# Design review of a minibinder against an OmpR/PhoB-type domain

The starting design was a helical minibinder of 91 residues, set against an OmpR/PhoB-type domain-containing protein from Enterobacteriaceae. All structures and binding effects described here were computed, not measured.

Starting design: MSKKAKKILSKIEDALDTIEFYAAEIKKLSKKEFRKFEKALKRFVKLMKELRKIPGEKNKIAWLQHLMALEEINKEFGGIKEIEKALKKLQ

Target: MVKLTVYGYRLGEHKEVEFLPFKRCLMRPEAQGNAIKFLRPTMANLLEFLLANAVGEIVPDKTLQIQVWEKNGLSCSSQRLWQVMNNLKRKLAQVGLSDDFILRITGQGYMIAEEKVLELYCKERPYAQSENSWLPKQSKTNQKFSATLSE

Predicted starting complex, target first:
Amino acid sequence: MVKLTVYGYRLGEHKEVEFLPFKRCLMRPEAQGNAIKFLRPTMANLLEFLLANAVGEIVPDKTLQIQVWEKNGLSCSSQRLWQVMNNLKRKLAQVGLSDDFILRITGQGYMIAEEKVLELYCKERPYAQSENSWLPKQSKTNQKFSATLSE
Amino acid sequence: MSKKAKKILSKIEDALDTIEFYAAEIKKLSKKEFRKFEKALKRFVKLMKELRKIPGEKNKIAWLQHLMALEEINKEFGGIKEIEKALKKLQ
């Protein structure tokens, strides 16, 4: 069985922005004169966590403080979260996402509307692994990035 | 990369987040907020100098990346003299 791995995301009502967590960058791949914005590690980690956990669901502020900061050995406060969130929203606006891409749900946390996110998948199979797999090596599909709506 | 270097880098990133947050509103800062901005810059400079003392190619690369990050914040907001002074202290 071939395992699909999320390598990135398309964002926005028209999926006009691409986020690649491993490169920590935001870009508009189809716009002329692409603007690429790089995110510092904590900001990129915050965005990645929201995309993995807050699409169609509310993630509480405390969960963000624990999972983005404290799990990585960092301290966090409500003020720190607020500062990084505002910096992130500014970067998202600079690449053309609307002000409401990340929704603040007062008293509860943050959420991203499900219709604004598309997960990008790739097949990850080591080139030399075919000798001991379940079958003659799986289809020689060259893996390219593909847009697939996550279920 | 050593545990010491990772701790310093984490604090450098925290300082940059604070610097960026206040730089975005530089003309609207209260006196208290402006002091916090200056304090974050002083902390950034101190931590960058500490990181520079730790040998290792990964540490040198990280140092340059964070210097460039402060330069980008400065450029994004049209040149801020306090940031420019901090950059000079690291040259």
């Amino acid at each position: 069985m071939v395992k699909l791995t999320v390598y990135g995301y398309r964002l926005g009502e028209h999926k006009e922005v691409e986020f690649l967590p491993f490169k920590r960058c935001l870009m508009r791949p189809e716009a002329q004169g692409n603007a690429i914005k790089f995110l510092r590690p904590t900001m990129a980690n915050l965005l990645e966590f929201l995309l993995a956990n807050a699409v169609g669901e509310i993630v509480p502020d405390k969960t963000l403080q624990i999972q983005v900061w404290e799990k990585n050995g960092l301290s966090c406060s409500s003020q720190r979260l607020w500062q990084v969130m505002n910096n992130l929203k500014r970067k998202l606006a600079q690449v053309g996402l609307s002000d409401d891409f990340i929704l603040r749900i007062t008293g509860q946390g943050y959420m991203i509307a499900e219709e604004k996110v598309l997960e990008l998948y790739c097949k990850e199979r080591p080139y030399a692994q075919s000798e001991n797999s379940w079958l003659p090596k799986q289809s020689k599909t060259n893996q390219k990035f593909s847009a697939t709506l996550s279920e | 990369m050593s545990k010491k270097a990772k701790k310093i880098l984490s604090k450098i990133e925290d300082a940059l987040d604070t610097i960026e947050f206040y730089a975005a509103e530089i003309k609207k800062l209260s006196k208290k907020e402006f002091r916090k901005f200056e304090k974050a810059l002083k902390r950034f400079v101190k931590l960058m100098k500490e990181l520079r003392k730790i040998p290792g190619e990964k540490n040198k690369i990280a140092w340059l990346q964070h210097l460039m990050a402060l330069e980008e914040i400065n450029k994004e907001f049209g040149g801020i003299k306090e940031i420019e002074k901090a950059l000079k202290k690291l040259q």

The binder lay with its first helix across a surface rich in basic residues. Binder Glu13 rested on target Pro41, Leu16 rested on Arg40, and Asp14 and Thr18 hydrogen-bonded to Arg80. Binder Asp17 and Glu20 formed salt bridges with target Arg40, while Phe21 lay against Trp82, Gln83 and Asn86. From the binder's third helix, Glu76 reached target Arg90, Lys91 and Gln94, and Phe77 leaned on Arg90. Each round mutated the current lead, meaning the best design up to that point.

Round 1. Binder aspartate 14, whose backbone hydrogen-bonded to target Arg80, was changed to glutamate. The predicted consequence was stronger binding, and the variant became the current lead. Glu14 lay against Arg80 and binder Asp17 gained a salt bridge to that arginine, although Glu13 left target Pro41. The longer side chain may have helped position Arg80 while keeping a negative charge nearby.

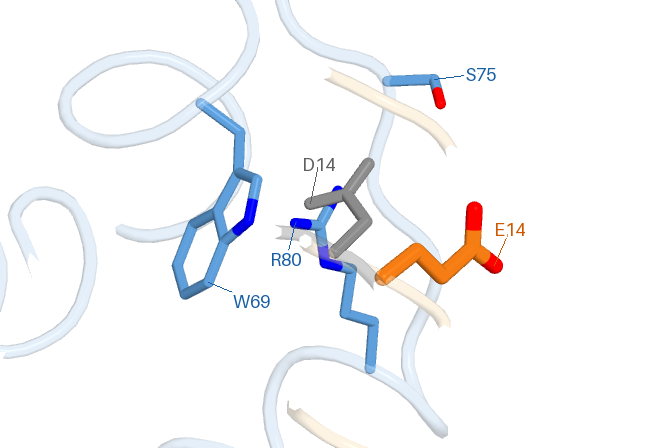
Aspartate 14 to glutamate beside target Trp69, Ser75 and Arg80, with the old side chain gray, the new one orange and target residues blue. Each close-up shows one of several predicted models, with close polar atoms joined by dashes; only those that persist from model to model count as bonds in the text.

Round 2. The binder took two mutations, glutamate 14 to isoleucine and leucine 16 to arginine, at residues that had rested on target Arg80 and Arg40 respectively. The modelled complex was far looser than with the current lead. No reliable placement of the binder emerged, so contacts could not explain the result. Removing an acid and adding a base plausibly suited this positive surface poorly.

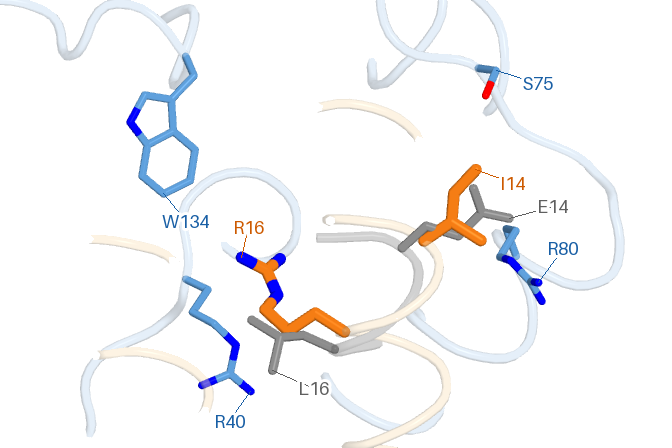
Glutamate 14 to isoleucine and leucine 16 to arginine, with target Arg40, Ser75, Arg80 and Trp134.

Round 3. Glutamate 14 to glutamine was paired with glutamate 20 to tyrosine. In the current lead, Glu14 touched target Arg80, while Glu20 bridged to Arg40 and lay against Asn87. The variant's affinity was estimated to be lower. Gln14 hydrogen-bonded to the target's Ser75 backbone and Tyr20 settled against Asn87, Arg90 and Lys91. Binder Glu25 gained a salt bridge to target Arg90, but the bridges from position 20 to Arg40 and from Asp17 to Arg80 disappeared, which may have outweighed the gains.

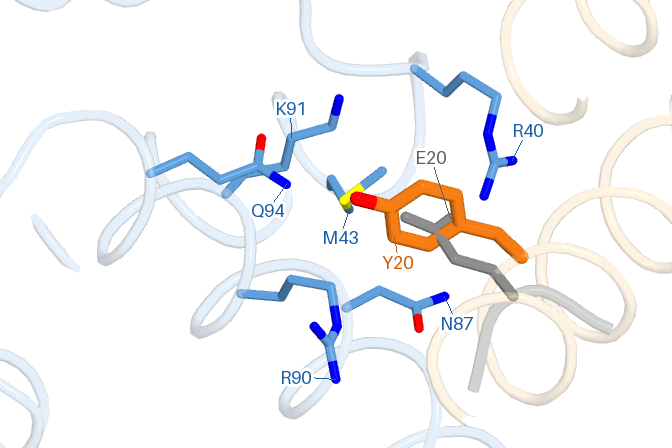
Glutamate 20 to tyrosine among target Arg40, Asn87, Arg90 and Lys91.

Round 4. Binder aspartate 17 was changed to glutamine. The aspartate had bridged target Arg40 and Arg80, touched Val84 and hydrogen-bonded through its backbone to Asn87. Carrying this mutation, the binder was expected to attach far less firmly. Gln17 kept the Val84 and Asn87 contacts and hydrogen-bonded to target Thr42 and Arg80, but both salt bridges were gone. A neutral amide apparently could not replace a charge between two arginines.

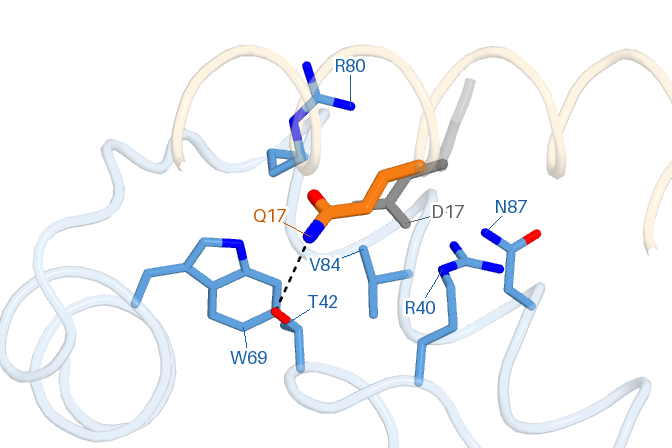
Aspartate 17 to glutamine, with target Arg40, Thr42, Arg80, Val84 and Asn87.

Round 5. Binder leucine 16, which rested on target Arg40, was changed to tyrosine. Predicted engagement of the target waned sharply. Tyr16 still lay against Arg40, and binder Glu76 lost its salt bridge to target Lys91. These modest changes did not readily explain so large a drop, though the rigid ring may have fitted less well than leucine.

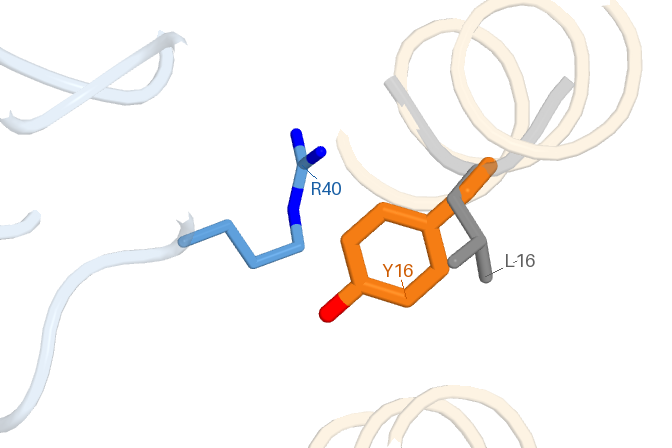
Leucine 16 to tyrosine beside target Arg40.

Round 6. Aspartate 17 to tyrosine came with threonine 18 to glycine. Binder Asp17 had paired with target Arg40 and Arg80, and Thr18 had hydrogen-bonded to Gln83. The computed consequence was much weaker binding. Tyr17 spread over target Arg40, Thr42, Met43 and Val84 without salt bridges, while Gly18 only grazed Gln83. The lost charge, the lost hydrogen bond and glycine's tendency to destabilize helices could each have contributed.

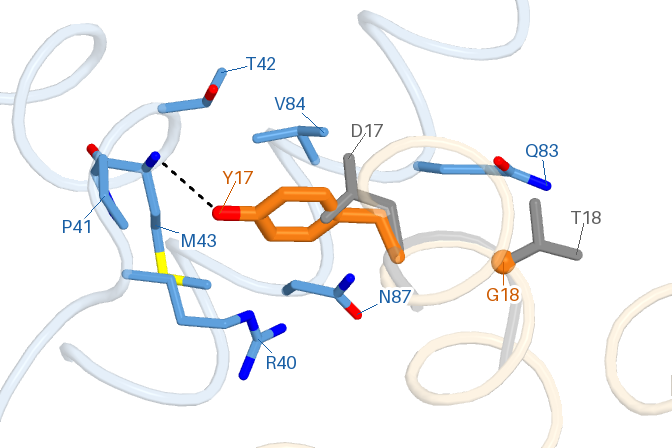
Aspartate 17 to tyrosine and threonine 18 to glycine, with target Arg40, Thr42, Met43, Gln83 and Val84.

Round 7. Glutamate 20 to threonine was combined with phenylalanine 21 to glutamine. Binder Glu20 had bridged to target Arg40, and Phe21 had covered Trp82, Gln83 and Asn86. The complex was predicted to be much looser than with the current lead. Thr20 kept only the contact with target Asn87, and Gln21 only hydrogen-bonded to Gln83. Giving up both a salt bridge and broad aromatic packing was the likely cost, though their shares could not be separated.

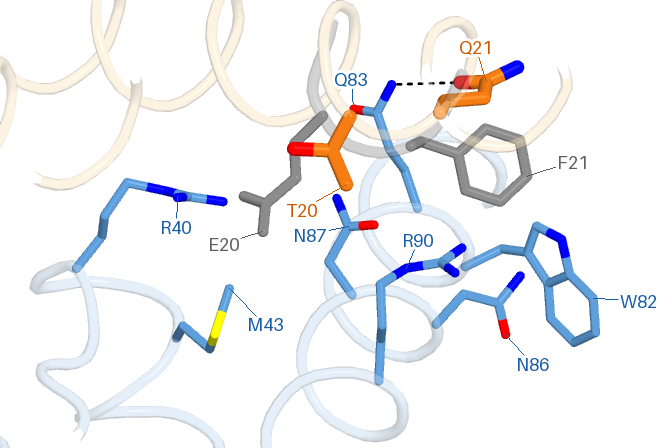
Glutamate 20 to threonine and phenylalanine 21 to glutamine, with target Arg40, Trp82, Gln83, Asn86 and Asn87.

Round 8. The mutations were glutamate 13 to glutamine and phenylalanine 21 to valine. Binder Glu13 had only brushed target Thr42 and Arg80, whereas Phe21 lay across Trp82, Gln83 and Asn86. Estimated affinity fell far below that of the current lead. Gln13 remained peripheral, and Val21 reached only target Gln83. Valine was probably too small to replace the ring, although the charge lost at position 13 may also have mattered.

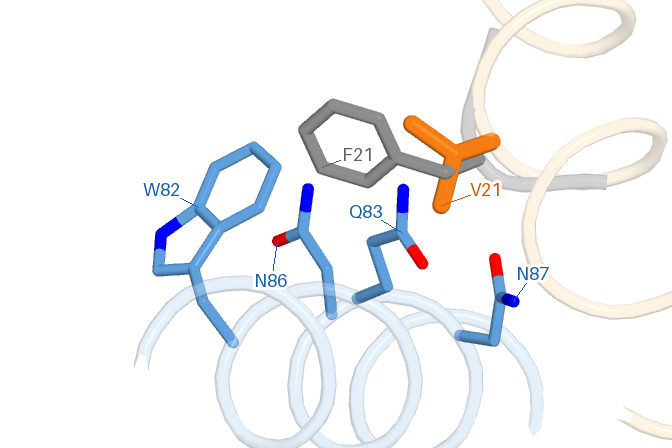
Phenylalanine 21 to valine beside target Trp82, Gln83, Asn86 and Asn87.

Round 9. Binder glutamate 20, which bridged to target Arg40 and touched Asn87, was changed to leucine. With this mutation, the binder was predicted to hold on much less firmly. Leu20 kept the Asn87 contact, and binder Glu13 picked up a salt bridge to Arg40. Since similar bulk did not suffice, this single mutation suggested that the carboxylate at position 20 mattered.

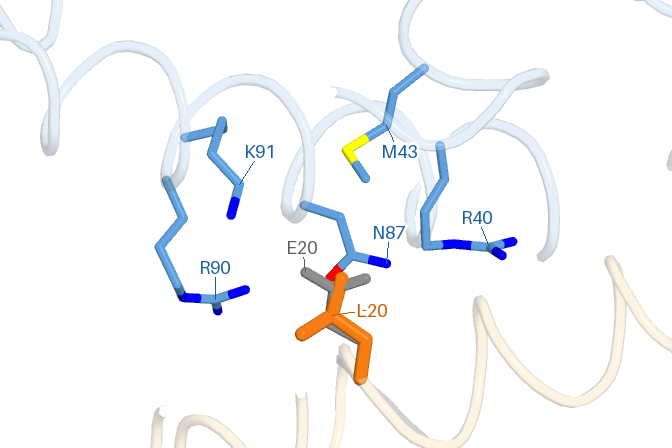
Glutamate 20 to leucine among target Arg40, Met43, Asn87, Arg90 and Lys91.

Round 10. Binder aspartate 17, the partner of target Arg40 and Arg80, was changed to tryptophan. Modelled engagement dropped steeply. The binder adopted a different pose, with Trp17 hydrogen-bonded to target Thr42 and lying against Asn45, Val68, Asn72 and Leu74. The large neutral indole probably could neither fit the aspartate's site nor balance its arginines.

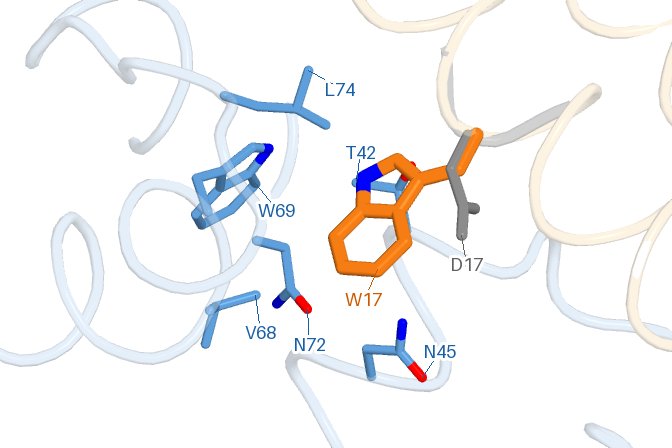
Aspartate 17 to tryptophan, with the old binder laid onto the new pose near target Thr42, Asn45, Val68, Asn72 and Leu74.

Round 11. Serine 10 to aspartate was paired with phenylalanine 77 to valine. Binder Ser10 had skimmed target Leu74, Ser75 and Arg80, and Phe77 had leaned on Arg90. The predicted consequence was much stronger binding, and both mutations joined Glu14 in the current lead. Asp10 rested on target Leu74, hydrogen-bonded to the Ser75 backbone, and held Arg80 through a salt bridge and a hydrogen bond from its own backbone. Val77 made no lasting target contact. The new grip on this target loop offered a plausible explanation, but neither mutation was tested alone.

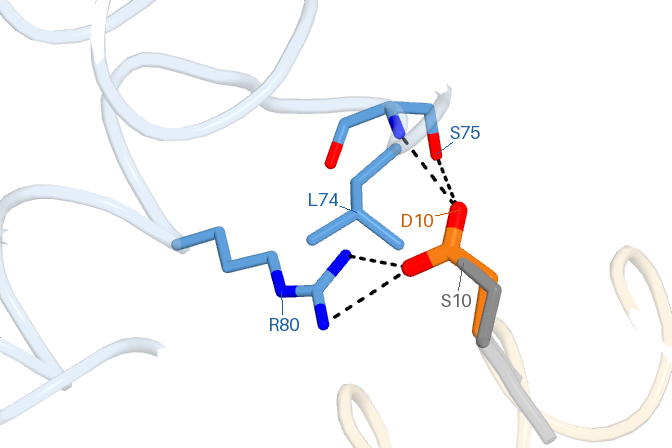
Serine 10 to aspartate beside target Leu74, Ser75 and Arg80.

Round 12. Binder aspartate 17, still bridging target Arg40 and Arg80, was changed to isoleucine. The computed complex was far looser than with the new lead. Ile17 lay against target Arg80 and Val84 without either bridge. Binder Glu14 gained a salt bridge to Arg80, but Asp10 lost its own, along with its bond to target Ser75, and Thr18 lost its bond to Gln83. Asp17 therefore seemed to help organize the neighbouring polar contacts.

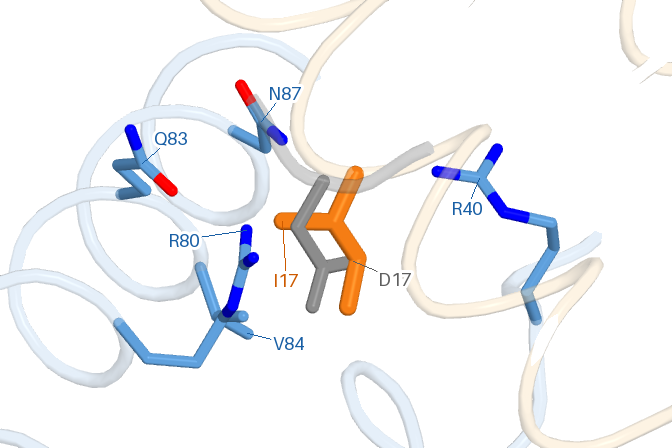
Aspartate 17 to isoleucine, with target Arg40, Arg80, Gln83, Val84 and Asn87.

Round 13. Phenylalanine 21 to proline came with tyrosine 22 to histidine. Binder Phe21 had covered target Trp82, Gln83 and Asn86, while Tyr22 hardly reached Gln83. The variant's affinity was estimated to be far lower than the current lead's. Pro21 merely grazed target Asn87, His22 had no stable partner, and Asp17 lost its contacts with Val84 and Asn87. Besides removing the ring, proline may have distorted the helix, since it cannot donate a backbone hydrogen bond.

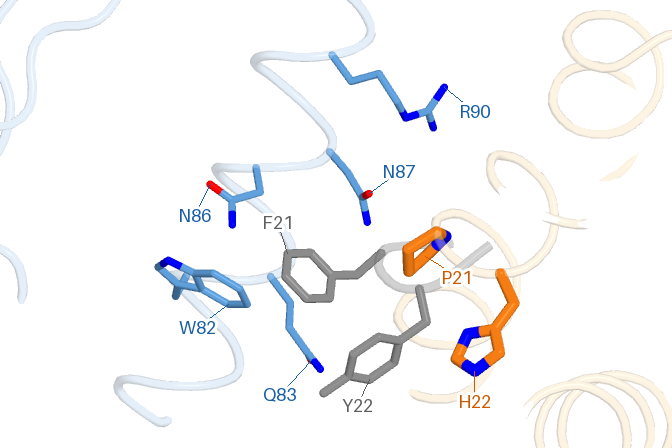
Phenylalanine 21 to proline and tyrosine 22 to histidine, with target Trp82, Gln83, Asn86 and Asn87.

Round 14. Binder glutamate 76, which formed a salt bridge with target Lys91, was changed to aspartate. Carrying this mutation, the binder was expected to attach about as firmly, and the current lead kept Glu76. The shorter Asp76 made only glancing contact with target Lys37, Arg90, Lys91 and Gln94. That salt bridge thus appeared to contribute little.

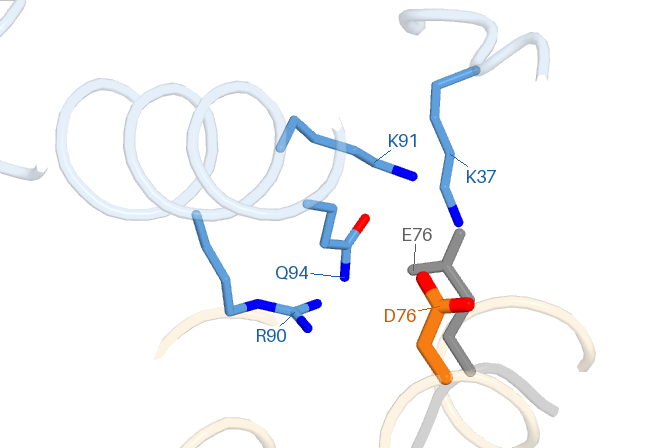
Glutamate 76 to aspartate near target Lys37, Arg90, Lys91 and Gln94.

Round 15. Binder glutamate 20, paired with target Arg40 and resting on Asn87, was changed to arginine. Predicted engagement declined greatly. The variant could not be placed on the target with confidence, leaving its contacts unknown. Reversing the charge presumably replaced attraction to Arg40 with repulsion.

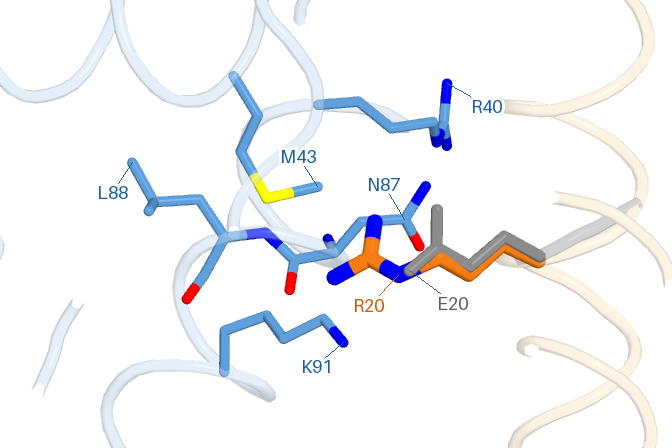
Glutamate 20 to arginine, with the variant laid onto the earlier design's pose near target Arg40, Met43, Asn87 and Lys91.

Round 16. Glutamate 14 to tyrosine was combined with glutamate 20 to isoleucine. Binder Glu14 had lain against target Arg80, and Glu20 had contacted Arg40 and Asn87. The modelled consequence was weaker binding. Tyr14 stayed on Arg80 and hydrogen-bonded to target Ser77, while Ile20 touched only Asn87. Both position 20 and Asp17 lost their salt bridges to target Arg40, the likely cost. Tyr14 may have softened the loss, but no variant isolated it.

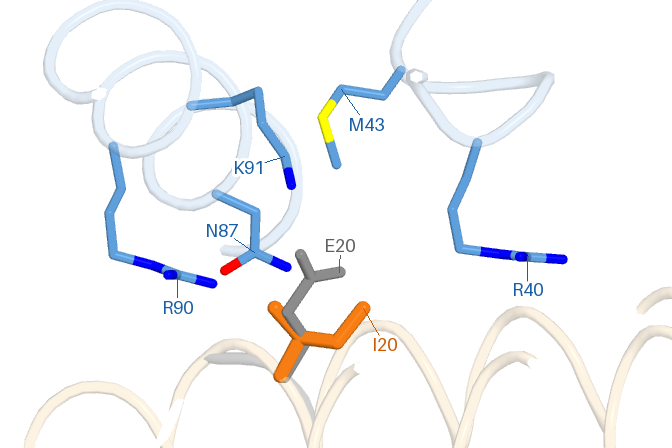
Glutamate 20 to isoleucine among target Arg40, Met43, Asn87, Arg90 and Lys91.

Round 17. The mutations were aspartate 10 to phenylalanine and aspartate 17 to asparagine. Binder Asp10 had held target Leu74, Ser75 and Arg80, and Asp17 had bridged Arg40 and Arg80. The complex was predicted to be far looser than with the current lead. Phe10 retained only Leu74, and Asn17 had a hydrogen bond to Arg40 in place of the salt bridges. Asparagine nearly matches aspartate in shape, so lost charge was a likely cause, at either position or both.

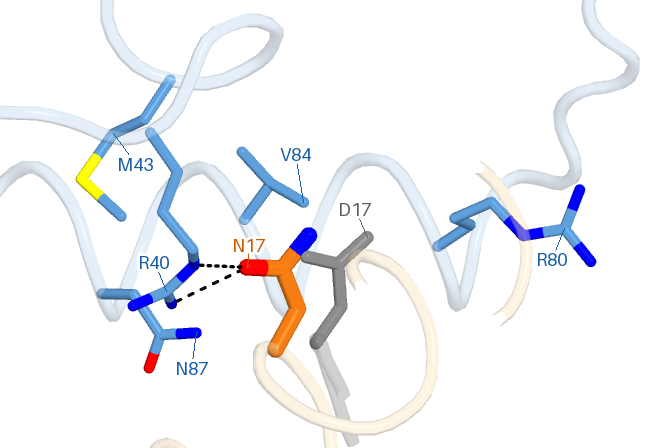
Aspartate 17 to asparagine, with target Arg40, Met43, Arg80, Val84 and Asn87.

Round 18. Glutamate 13 to aspartate came with leucine 16 to aspartate. In the current lead, Glu13 formed a salt bridge with target Arg40 and Leu16 rested on the same residue. Estimated affinity was far lower. Asp13 bridged to both target Arg40 and Arg80, but Asp16 scarcely reached Arg40. Extra charge apparently could not make up for leucine's packing, and two more aspartates may also have destabilized the helix.

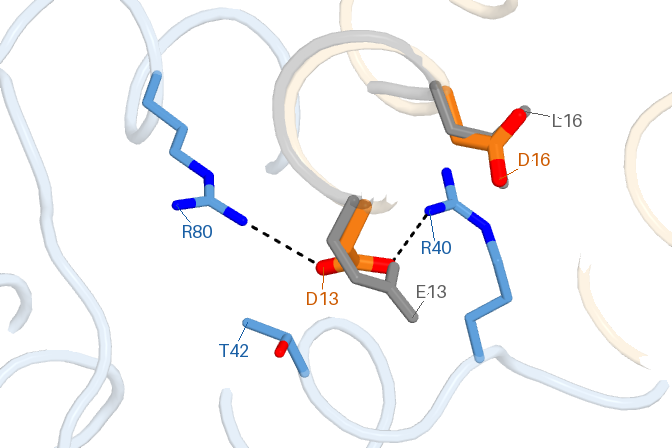
Glutamate 13 to aspartate and leucine 16 to aspartate, with target Arg40, Thr42 and Arg80.

The best design overall came from round 11 and carried aspartate 14 to glutamate, serine 10 to aspartate and phenylalanine 77 to valine. It was predicted to bind far better than the starting design, with a confidently modelled interface.

Final design: MSKKAKKILDKIEEALDTIEFYAAEIKKLSKKEFRKFEKALKRFVKLMKELRKIPGEKNKIAWLQHLMALEEINKEVGGIKEIEKALKKLQ

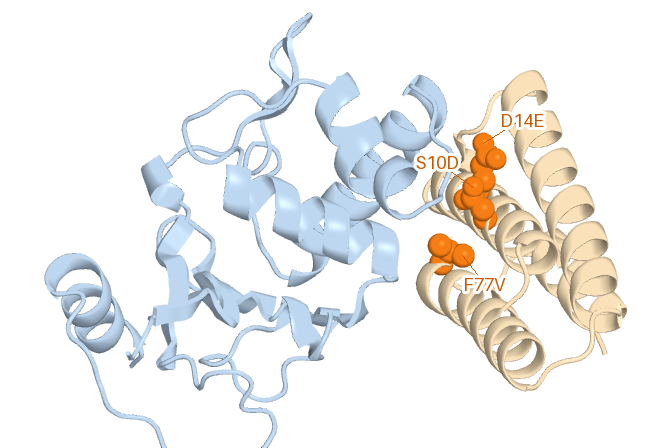
The whole final complex, with the target pale blue, the binder pale orange and side chains that differ from the start shown as orange spheres.

The predictions favored an intact first helix presenting well-placed acids to target Arg40 and Arg80. The clearest preferences were for binder Asp17, between those arginines, and Glu20, beside Arg40, as both were supported by single mutations. Glutamate was preferred to aspartate at position 14. Aspartate at position 10 appeared to suit the target's Leu74, Ser75 and Arg80 loop, though it arrived together with Val77.

Alongside the acids, the predictions favored leucine at binder position 16 against target Arg40 and, on the evidence of paired mutations only, phenylalanine at 21 across Trp82, Gln83 and Asn86. Positions 76 and 77 on the third helix seemed more tolerant. The predictions argued against neutral side chains at 17 or 20, a positive charge at 20, replacing Leu16 or the ring at 21, and probably glycine or proline within the binding helix.